This site on eS24, an archaeal protein of the small ribosomal subunit, posed a problem of mixed chemistry. Exposed leucines sat among many acidic side chains and a few basic ones, so a binder had to cover a greasy patch while accommodating the charges around it.

Target sequence: MKIEIESREENKLLNRIEVRYRAIHAKEKTPSREEARNQIAANLQVPKELVIIDYQKSKFGKNYTEGYAKIYKTKEEAMALEPDFLLIRNGLKSKEGDQNAKA

Starting design, a helical minibinder: QESFRRRLRRLFRFLERILEFLASPEAGEVKDESEERREFFRVIRDRLAEFLREARDEEDRRELRRFRERFSREFFRRFPDAEEEVRREEARQ

Structure prediction before any mutation:
Amino acid sequence: MKIEIESREENKLLNRIEVRYRAIHAKEKTPSREEARNQIAANLQVPKELVIIDYQKSKFGKNYTEGYAKIYKTKEEAMALEPDFLLIRNGLKSKEGDQNAKA
Amino acid sequence: QESFRRRLRRLFRFLERILEFLASPEAGEVKDESEERREFFRVIRDRLAEFLREARDEEDRRELRRFRERFSREFFRRFPDAEEEVRREEARQ
């Protein structure tokens, strides 16, 4: 899989970088979010924990998947702003840990 | 309770920094009709709503509502043209 960055824009209000990309892949399956997250982090030379994959959109018959990623300056900022389902999907929050902490 | 309170405190620390930025001259570089501003409003609105749905303590809900009101006030002070846009969007719903 190869990542092509289509745009990289700073959102000063949210203190993050908003990235639109294409994941180029053979006629194989759409890459996992974790695979894309690793490649985005490597491509941009940032720690993986600062990268949040928002969505990936595959098109029938295409050898690429379109994606949207957000790069935060700190893990704390990502955890403050991102909805819980994205934190869980990106490995920044344990789905069961918070529910078990009520004692 | 413990986890929610920690998350709430983290949210408020970040929101305070955002409100400080909105009051700064650097916020003037963000255009009123920019994608940046629209995304910002949506993200903060949606995150506050998420916390309000999850909150079980009335004191926490009051605090969240106060932040929502304060955020809206400071946001529309900085981006006055956005108020009509938001009103139109709400009318569609």
């Amino acid at each position: 899989m190869k990542i092509e960055i289509e745009s990289r824009e700073e959102n000063k209000l949210l203190n993050r970088i908003e990235v639109r990309y294409r994941a180029i892949h053979a006629k194989e399956k759409t890459p996992s979010r974790e695979e894309a997250r690793n490649q985005i982090a490597a491509n941009l030379q940032v720690p993986k924990e600062l990268v949040i994959i928002d969505y990936q959109k595959s098109k029938f018959g295409k050898n690429y998947t379109e994606g949207y990623a957000k790069i935060y300056k700190t893990k704390e900022e990502a955890m403050a702003l991102e909805p819980d389902f994205l934190l869980i999907r990106n490995g920044l929050k344990s789905k069961e840990g918070d529910q078990n902490a009520k004692a | 309770q413990e986890s929610f309170r920690r998350r709430l405190r983290r949210l408020f620390r970040f929101l305070e920094r955002i409100l400080e930025f909105l009051a700064s001259p650097e916020a003037g570089e963000v255009k009123d009709e920019s994608e940046e501003r629209r995304e910002f409003f949506r993200v903060i609105r949606d995150r506050l709503a998420e916390f309000l749905r999850e909150a079980r303590d009335e004191e926490d809900r009051r605090e969240l509502r106060r932040f929502r009101e304060r955020f809206s006030r400071e946001f529309f002070r900085r981006f006055p043209d956005a108020e009509e846009e938001v009103r139109r969007e709400e009318a569609r719903q």

Structures and outcomes alike were computed, not measured, with each effect resting on how a model rated the predicted interface. The binder's first and third helices faced the target's L13 and L14 loop and its stretch from E76 to D84. All swaps were in the binder.

The first design changed R to M at position 47 and E to Q at position 50. R47 had hydrogen-bonded to the target's backbone at M79, A80 and E82 and paired with its D84, whose backbone E50 had bonded. Predicted binding was sharply reduced, with no reliable pose. Methionine lacks arginine's charge and hydrogen-bond donors, a plausible cause.

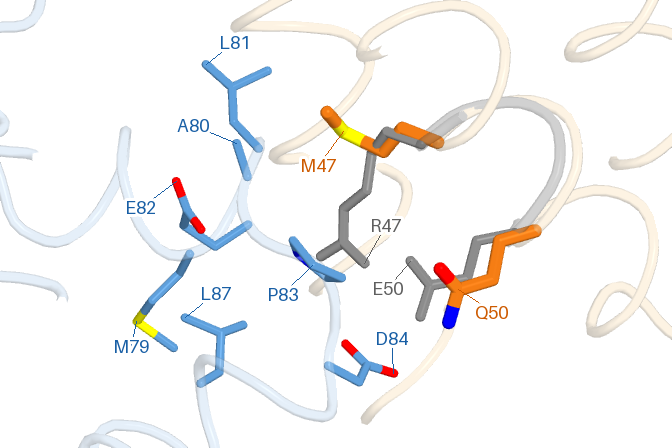
R to M at position 47 and E to Q at position 50, overlaid on the earlier pose near target M79 to D84, with old side chains gray, new ones orange and target residues blue. Each close-up shows one of several predicted models, with close polar atoms joined by dashes; the text counts only contacts that most of the models share.

Next came R to F at position 10, I to W at 18, F to I at 40 and E to Y at 50. On the target, R10 had paired with E76, I18 had grazed L13, F40 had covered L13 and L14, and E50 had bonded to D84. The swaps greatly reduced predicted binding and left the placement uncertain. Lost polar contacts or added bulk could have been responsible.

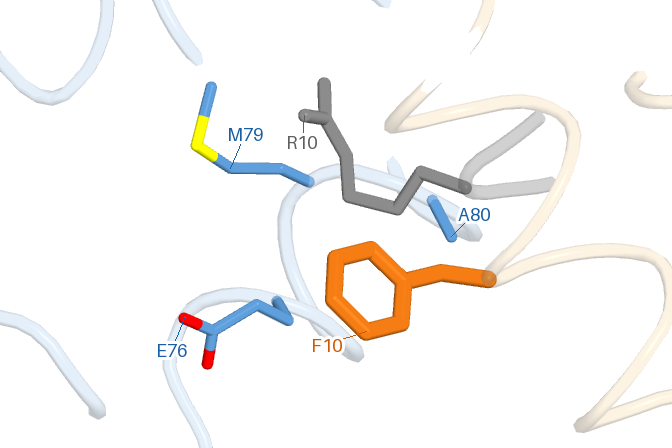
R to F at position 10, beside target E76, M79 and A80.

Another design combined L to F at position 11, E to Q at 29, V to N at 30 and V to E at 43. L11 had brushed target A80, E29 had no steady partner, and the valines had rested on the target's leucines, V30 on L13 and V43 on L14 and L81. Predicted binding was much reduced, and no convincing complex emerged. Burying a carboxylate between leucines was probably costly.

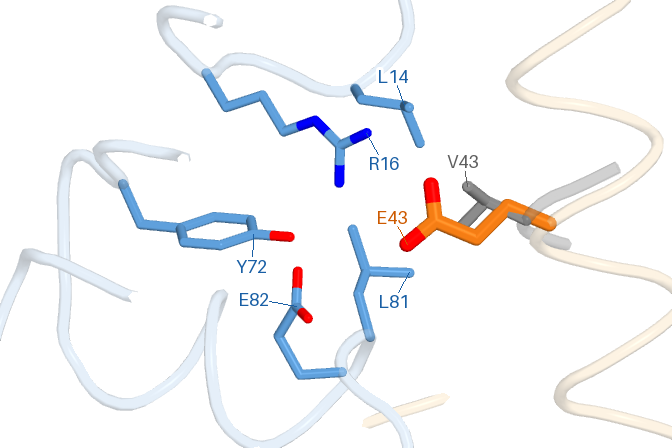
V to E at position 43, overlaid on the earlier pose near target L14 and L81.

F to Y at position 21 was paired with E to R at 39. F21 had lain against target K12 and L13, and E39 had formed a salt bridge with target R16. The result was a large reduction in predicted binding, without a dependable pose. Arginine facing R16 may have turned attraction into repulsion.

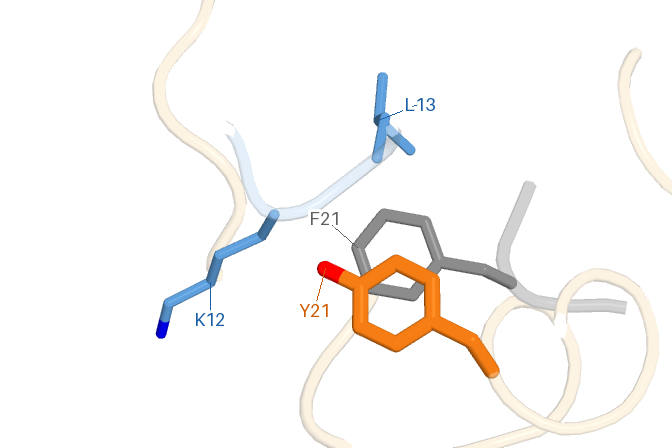
F to Y at position 21, beside target K12 and L13.

F to W at position 14 and R to Y at 47 altered the ring against target E77, A80 and L81 and the arginine holding the adjacent backbone. Predicted binding was strongly reduced, and the model could not settle on a placement. Tyrosine presumably could not reproduce arginine's several bonds.

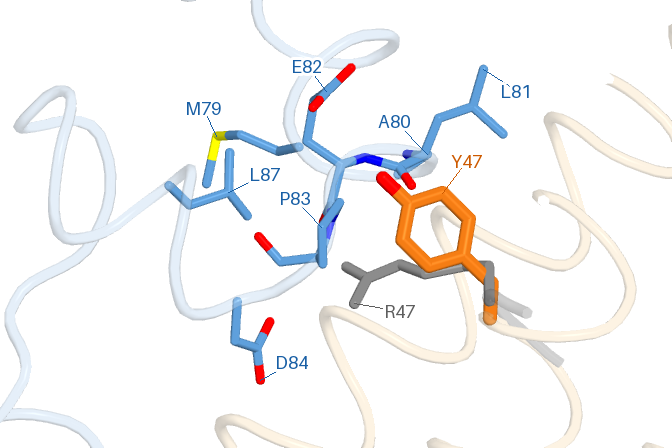
R to Y at position 47, overlaid on the earlier pose near target M79 to D84.

The following design carried F to L at position 40, which had covered target L13 and L14, and L to F at 48, which had no steady contact. Here predicted binding was heavily reduced. L40 still met both leucines, but binder R7 and R47 lost their salt bridges to target D84, suggesting a shift in how the binder sat.

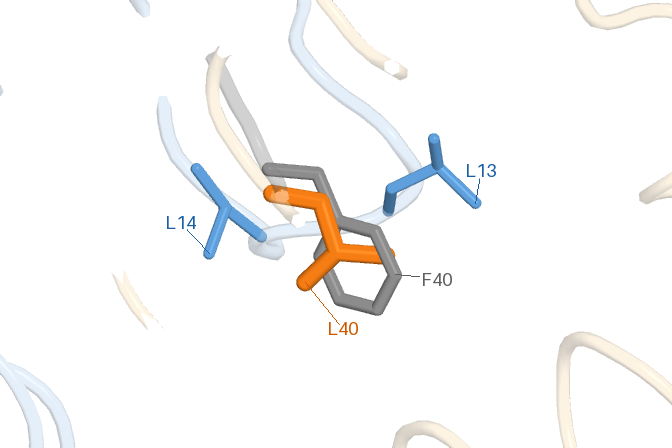
F to L at position 40, beside target L13 and L14.

R to K at position 17 came with F to E at 40. R17 had paired with target E77, and F40 had covered target L13 and L14. Predicted binding improved, and this became the best design so far, carrying both swaps forward. K17 kept the salt bridge, while E40 stayed against the leucines and hydrogen-bonded to target N11. Binder I18 and L22 also settled against target L13, and I44 against L14. Glutamate may have suited this edge because its methylenes could pack while its tip reached a polar partner.

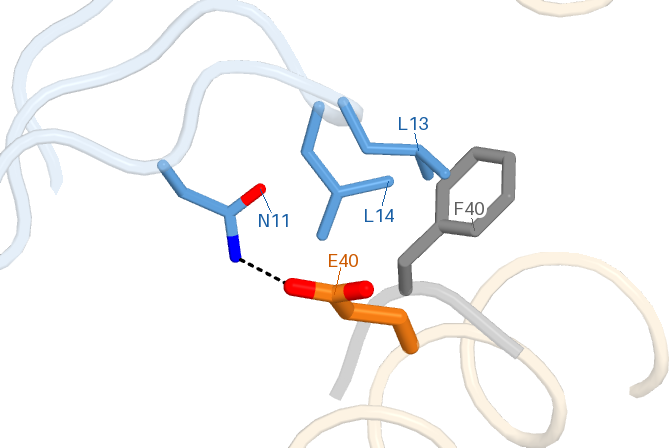
F to E at position 40, beside target N11, L13 and L14.

On that background came Q to R at position 1, which had skimmed target S94, and R to D at 13, which had paired with target E76. Predicted binding was essentially unchanged, and neither swap was kept. Neither new residue had a steady contact, so the salt bridge from position 13 appeared dispensable.

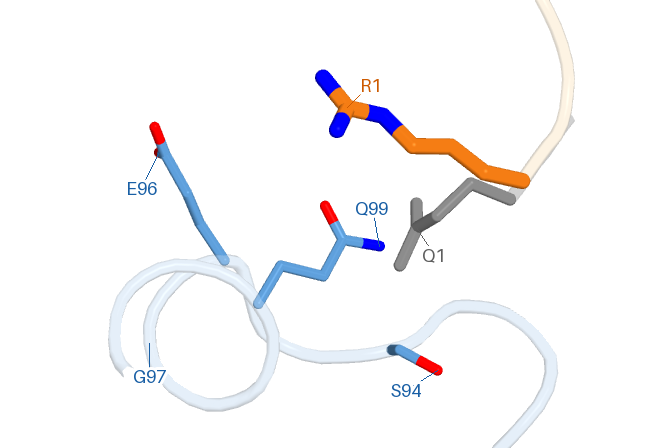
Q to R at position 1, near target S94, E96, G97 and Q99.

E to T at position 26 and I to Q at 44 replaced a glancing contact with target K12 and packing against target L14. A steep reduction in predicted binding followed, with no trustworthy pose. An amide was likely a poor substitute for hydrocarbon beside the leucine.

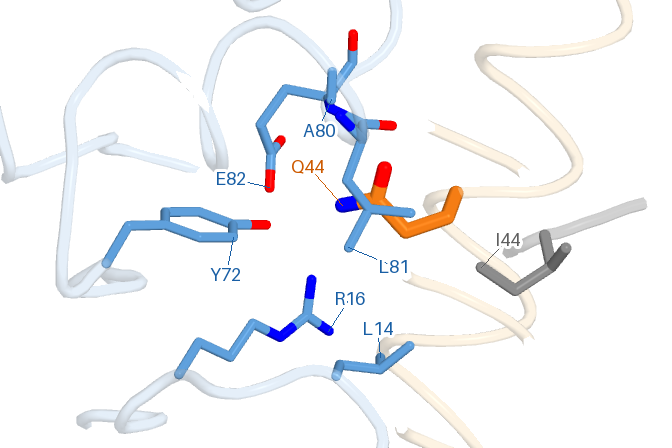
I to Q at position 44, overlaid on the earlier pose near target L14 and L81.

The next design took Q to N at position 1, R to H at 13, R to V at 47 and F to W at 75. On the target, these had respectively grazed S94, paired with E76, held M79 through D84, and touched L13. Predicted binding was far reduced. W75 still met L13 and H13 had no partner, while V47 only touched L81. Losing the arginine's backbone bonds and salt bridge seemed the likeliest cause.

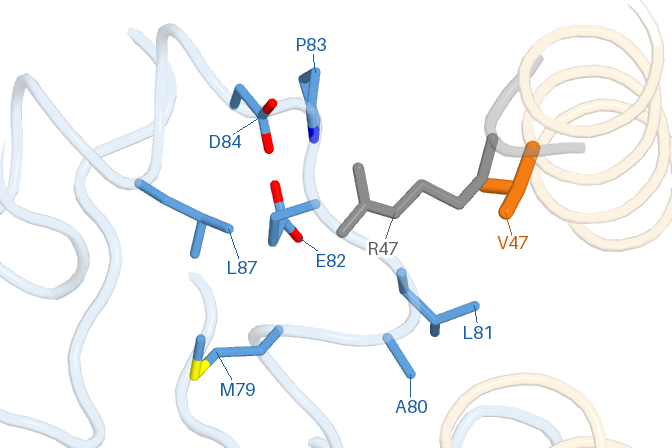
R to V at position 47, near target L81 and D84.

L to F at position 11, lightly touching target A80, was joined by F to L at 21, against target K12 and L13. Together they severely reduced predicted binding. Both positions kept their partners, though binder R47 lost its salt bridge to target D84. The contacts did little to explain so large a change.

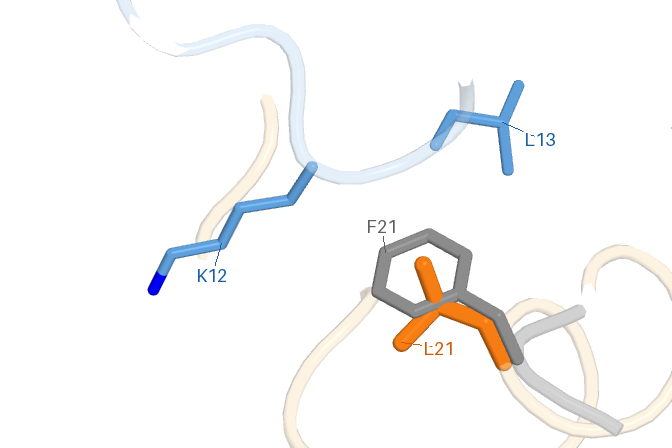
F to L at position 21, beside target K12 and L13.

Another design made F to W at positions 14 and 21, V to F at 43 and F to K at 75. On the target, F14 had met E77, A80 and L81, F21 had met K12 and L13, V43 had touched L81, and F75 had touched L13. Predicted binding was greatly reduced, and the pose was unresolved. Three enlarged side chains may have crowded the interface.

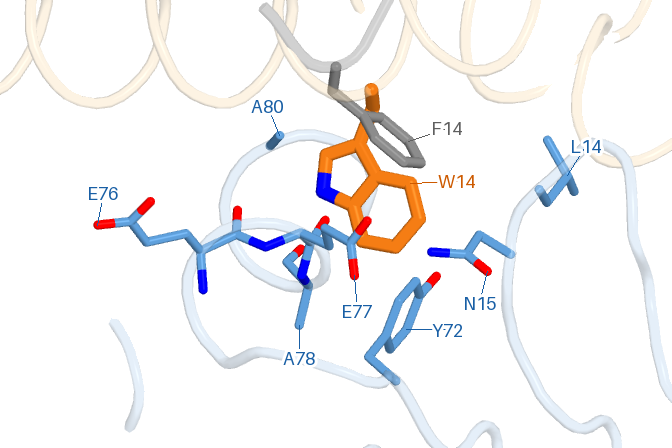
F to W at position 14, overlaid on the earlier pose near target E76, E77 and A80.

K to R at position 17 and E to F at 40 restored the starting residues, alongside F to L at 12 and F to Y at 67, both without steady contacts. K17 had paired with target E77, and E40 had bonded to target N11. The reduction in predicted binding was large. R17 kept the salt bridge, but the bond from position 40 vanished, and binder I18, L22 and F75 left target L13. Undoing the earlier gain probably contributed.

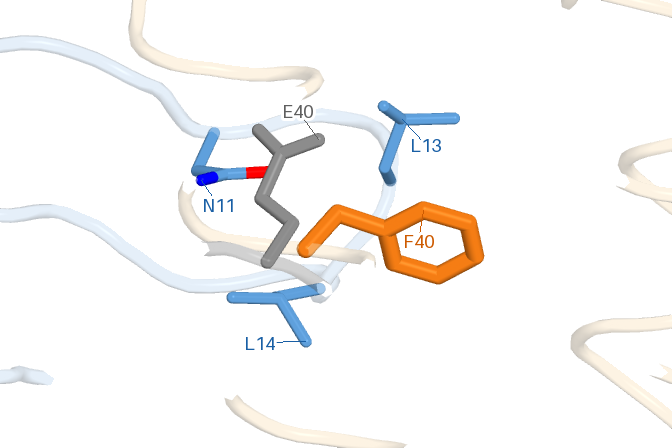
E to F at position 40, beside target N11, L13 and L14.

Then came Q to L at position 1, F to E at 21, V to M at 43 and F to M at 79. Q1 had brushed target S94, F21 had lain on target K12 and L13, V43 had met target L81, and F79 lacked a steady partner. Predicted binding was drastically reduced, with no credible placement. A charge replacing the ring over L13 was one possible reason.

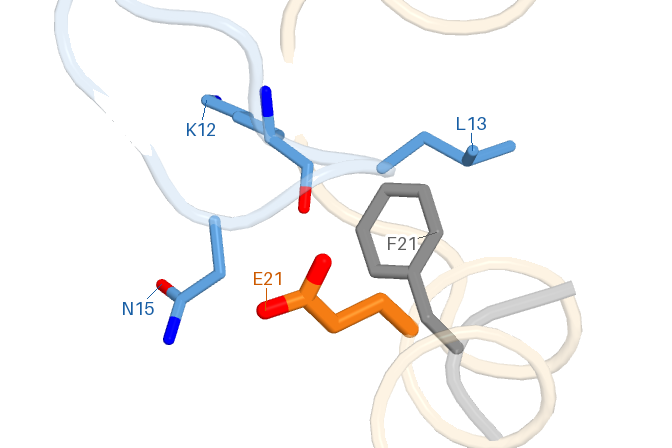
F to E at position 21, overlaid on the earlier pose near target K12, L13 and N15.

F to N at position 14, E to A at 26, R to Q at 47 and E to I at 50 went in together. F14 had packed against target A80 and L81, E26 had grazed target K12, and R47 and E50 had bonded to the target's backbone between M79 and D84. This sharply reduced predicted binding and gave no firm pose. Shorter, neutral glutamine probably could not replace the arginine.

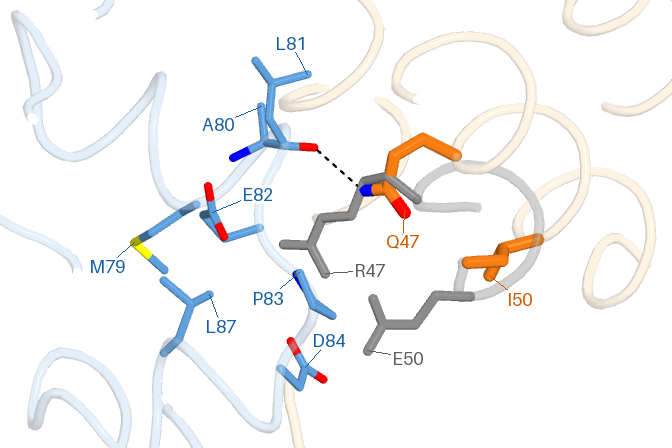
R to Q at position 47 and E to I at position 50, near target M79 to D84.

A further design had F to Y at position 14, I to L at 18, E to N at 40 and R to E at 47. On the target, the old residues had respectively met A80 and L81, touched L13, bonded to N11, and held M79 through D84. Predicted binding was much reduced, and the pose was uncertain. Glutamate at 47 would likely have been repelled by the carbonyls and D84.

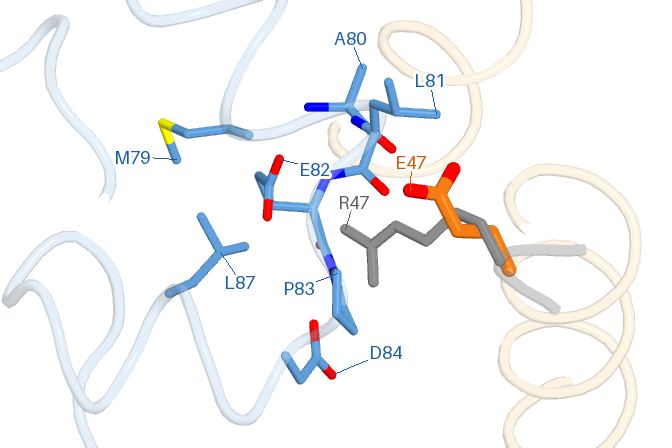
R to E at position 47, overlaid on the earlier pose near target M79 to D84.

K to E at position 17 and E to F at 40 accompanied E to K at 33 and R to Q at 92. K17 had paired with target E77 and E40 had bonded to target N11, while the other two had no steady contacts. Predicted binding was reduced. E17 now sat near the like-charged E77, and F40 touched the leucines without bonding to N11. Either could have contributed.

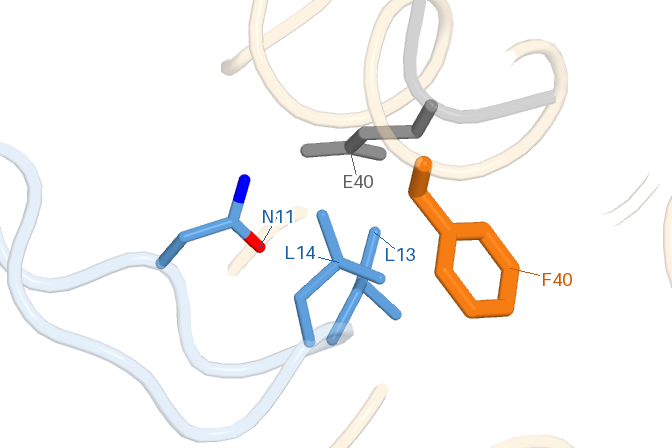
E to F at position 40, with target N11, L13 and L14.

The next design combined F to V at position 14, I to R at 18, E to R at 35 and E to Q at 36. F14 had met target E77, A80 and L81, I18 had touched target L13, E35 had no steady partner, and E36 had sat near the like-charged target E18. Predicted binding improved, and all four swaps were kept. On the target, V14 added E76 to its packing, R18 bonded to the K12 and L13 backbone, and R35 paired with E9 and E18. Q36 bonded to target E9 and the E10 backbone, although binder E40 lost its bond to N11. Better charge matching and new hydrogen bonds probably helped, but no swap was tested alone.

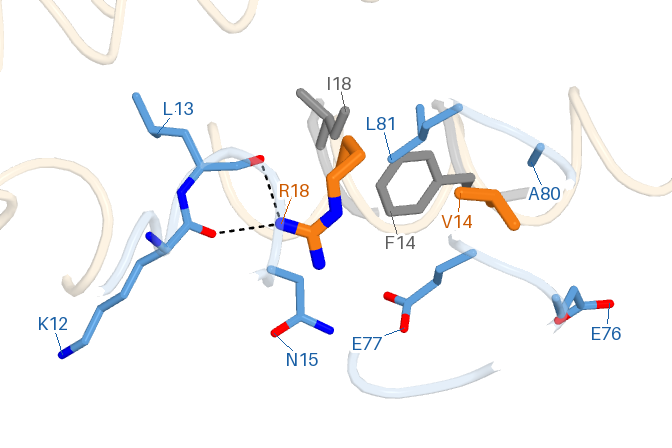
F to V at position 14 and I to R at position 18, near target K12, L13, E77, A80 and L81.

That design was the best overall, with a confidently modelled interface and predicted binding greatly improved over the start.

Final sequence: QESFRRRLRRLFRVLEKRLEFLASPEAGEVKDESRQRREEFRVIRDRLAEFLREARDEEDRRELRRFRERFSREFFRRFPDAEEEVRREEARQ

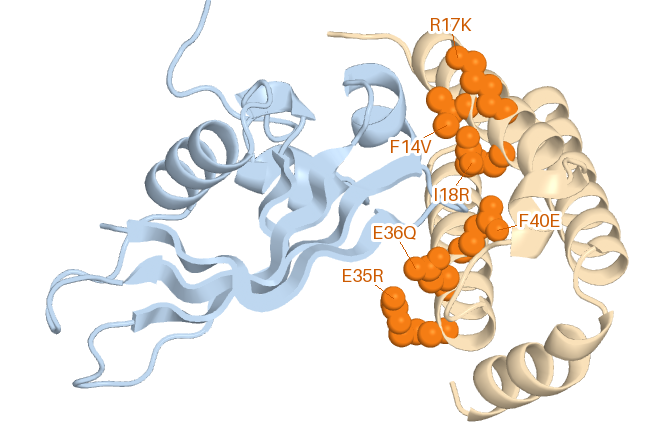
The final complex, with the target pale blue, the binder pale orange and side chains differing from the start as orange spheres.

The predictions favored arginine at binder position 47, bonding to the target's backbone at M79, A80 and E82 and pairing with its D84. They favored nonpolar cover for the target's leucines, from F21 and V30 over L13, V43 over L14 and a compact V14 against A80 and L81. Around that patch, they favored polar side chains: R18 toward the target's loop backbone, E40 at the leucines' edge, and R35 and Q36 toward the target's acidic strands.

They disfavored designs that replaced R47 or F21, put larger rings at position 14, made 43 or 44 polar, or set like charges against target R16 or E77. Because swaps always came in groups, these preferences for individual positions remained inferences.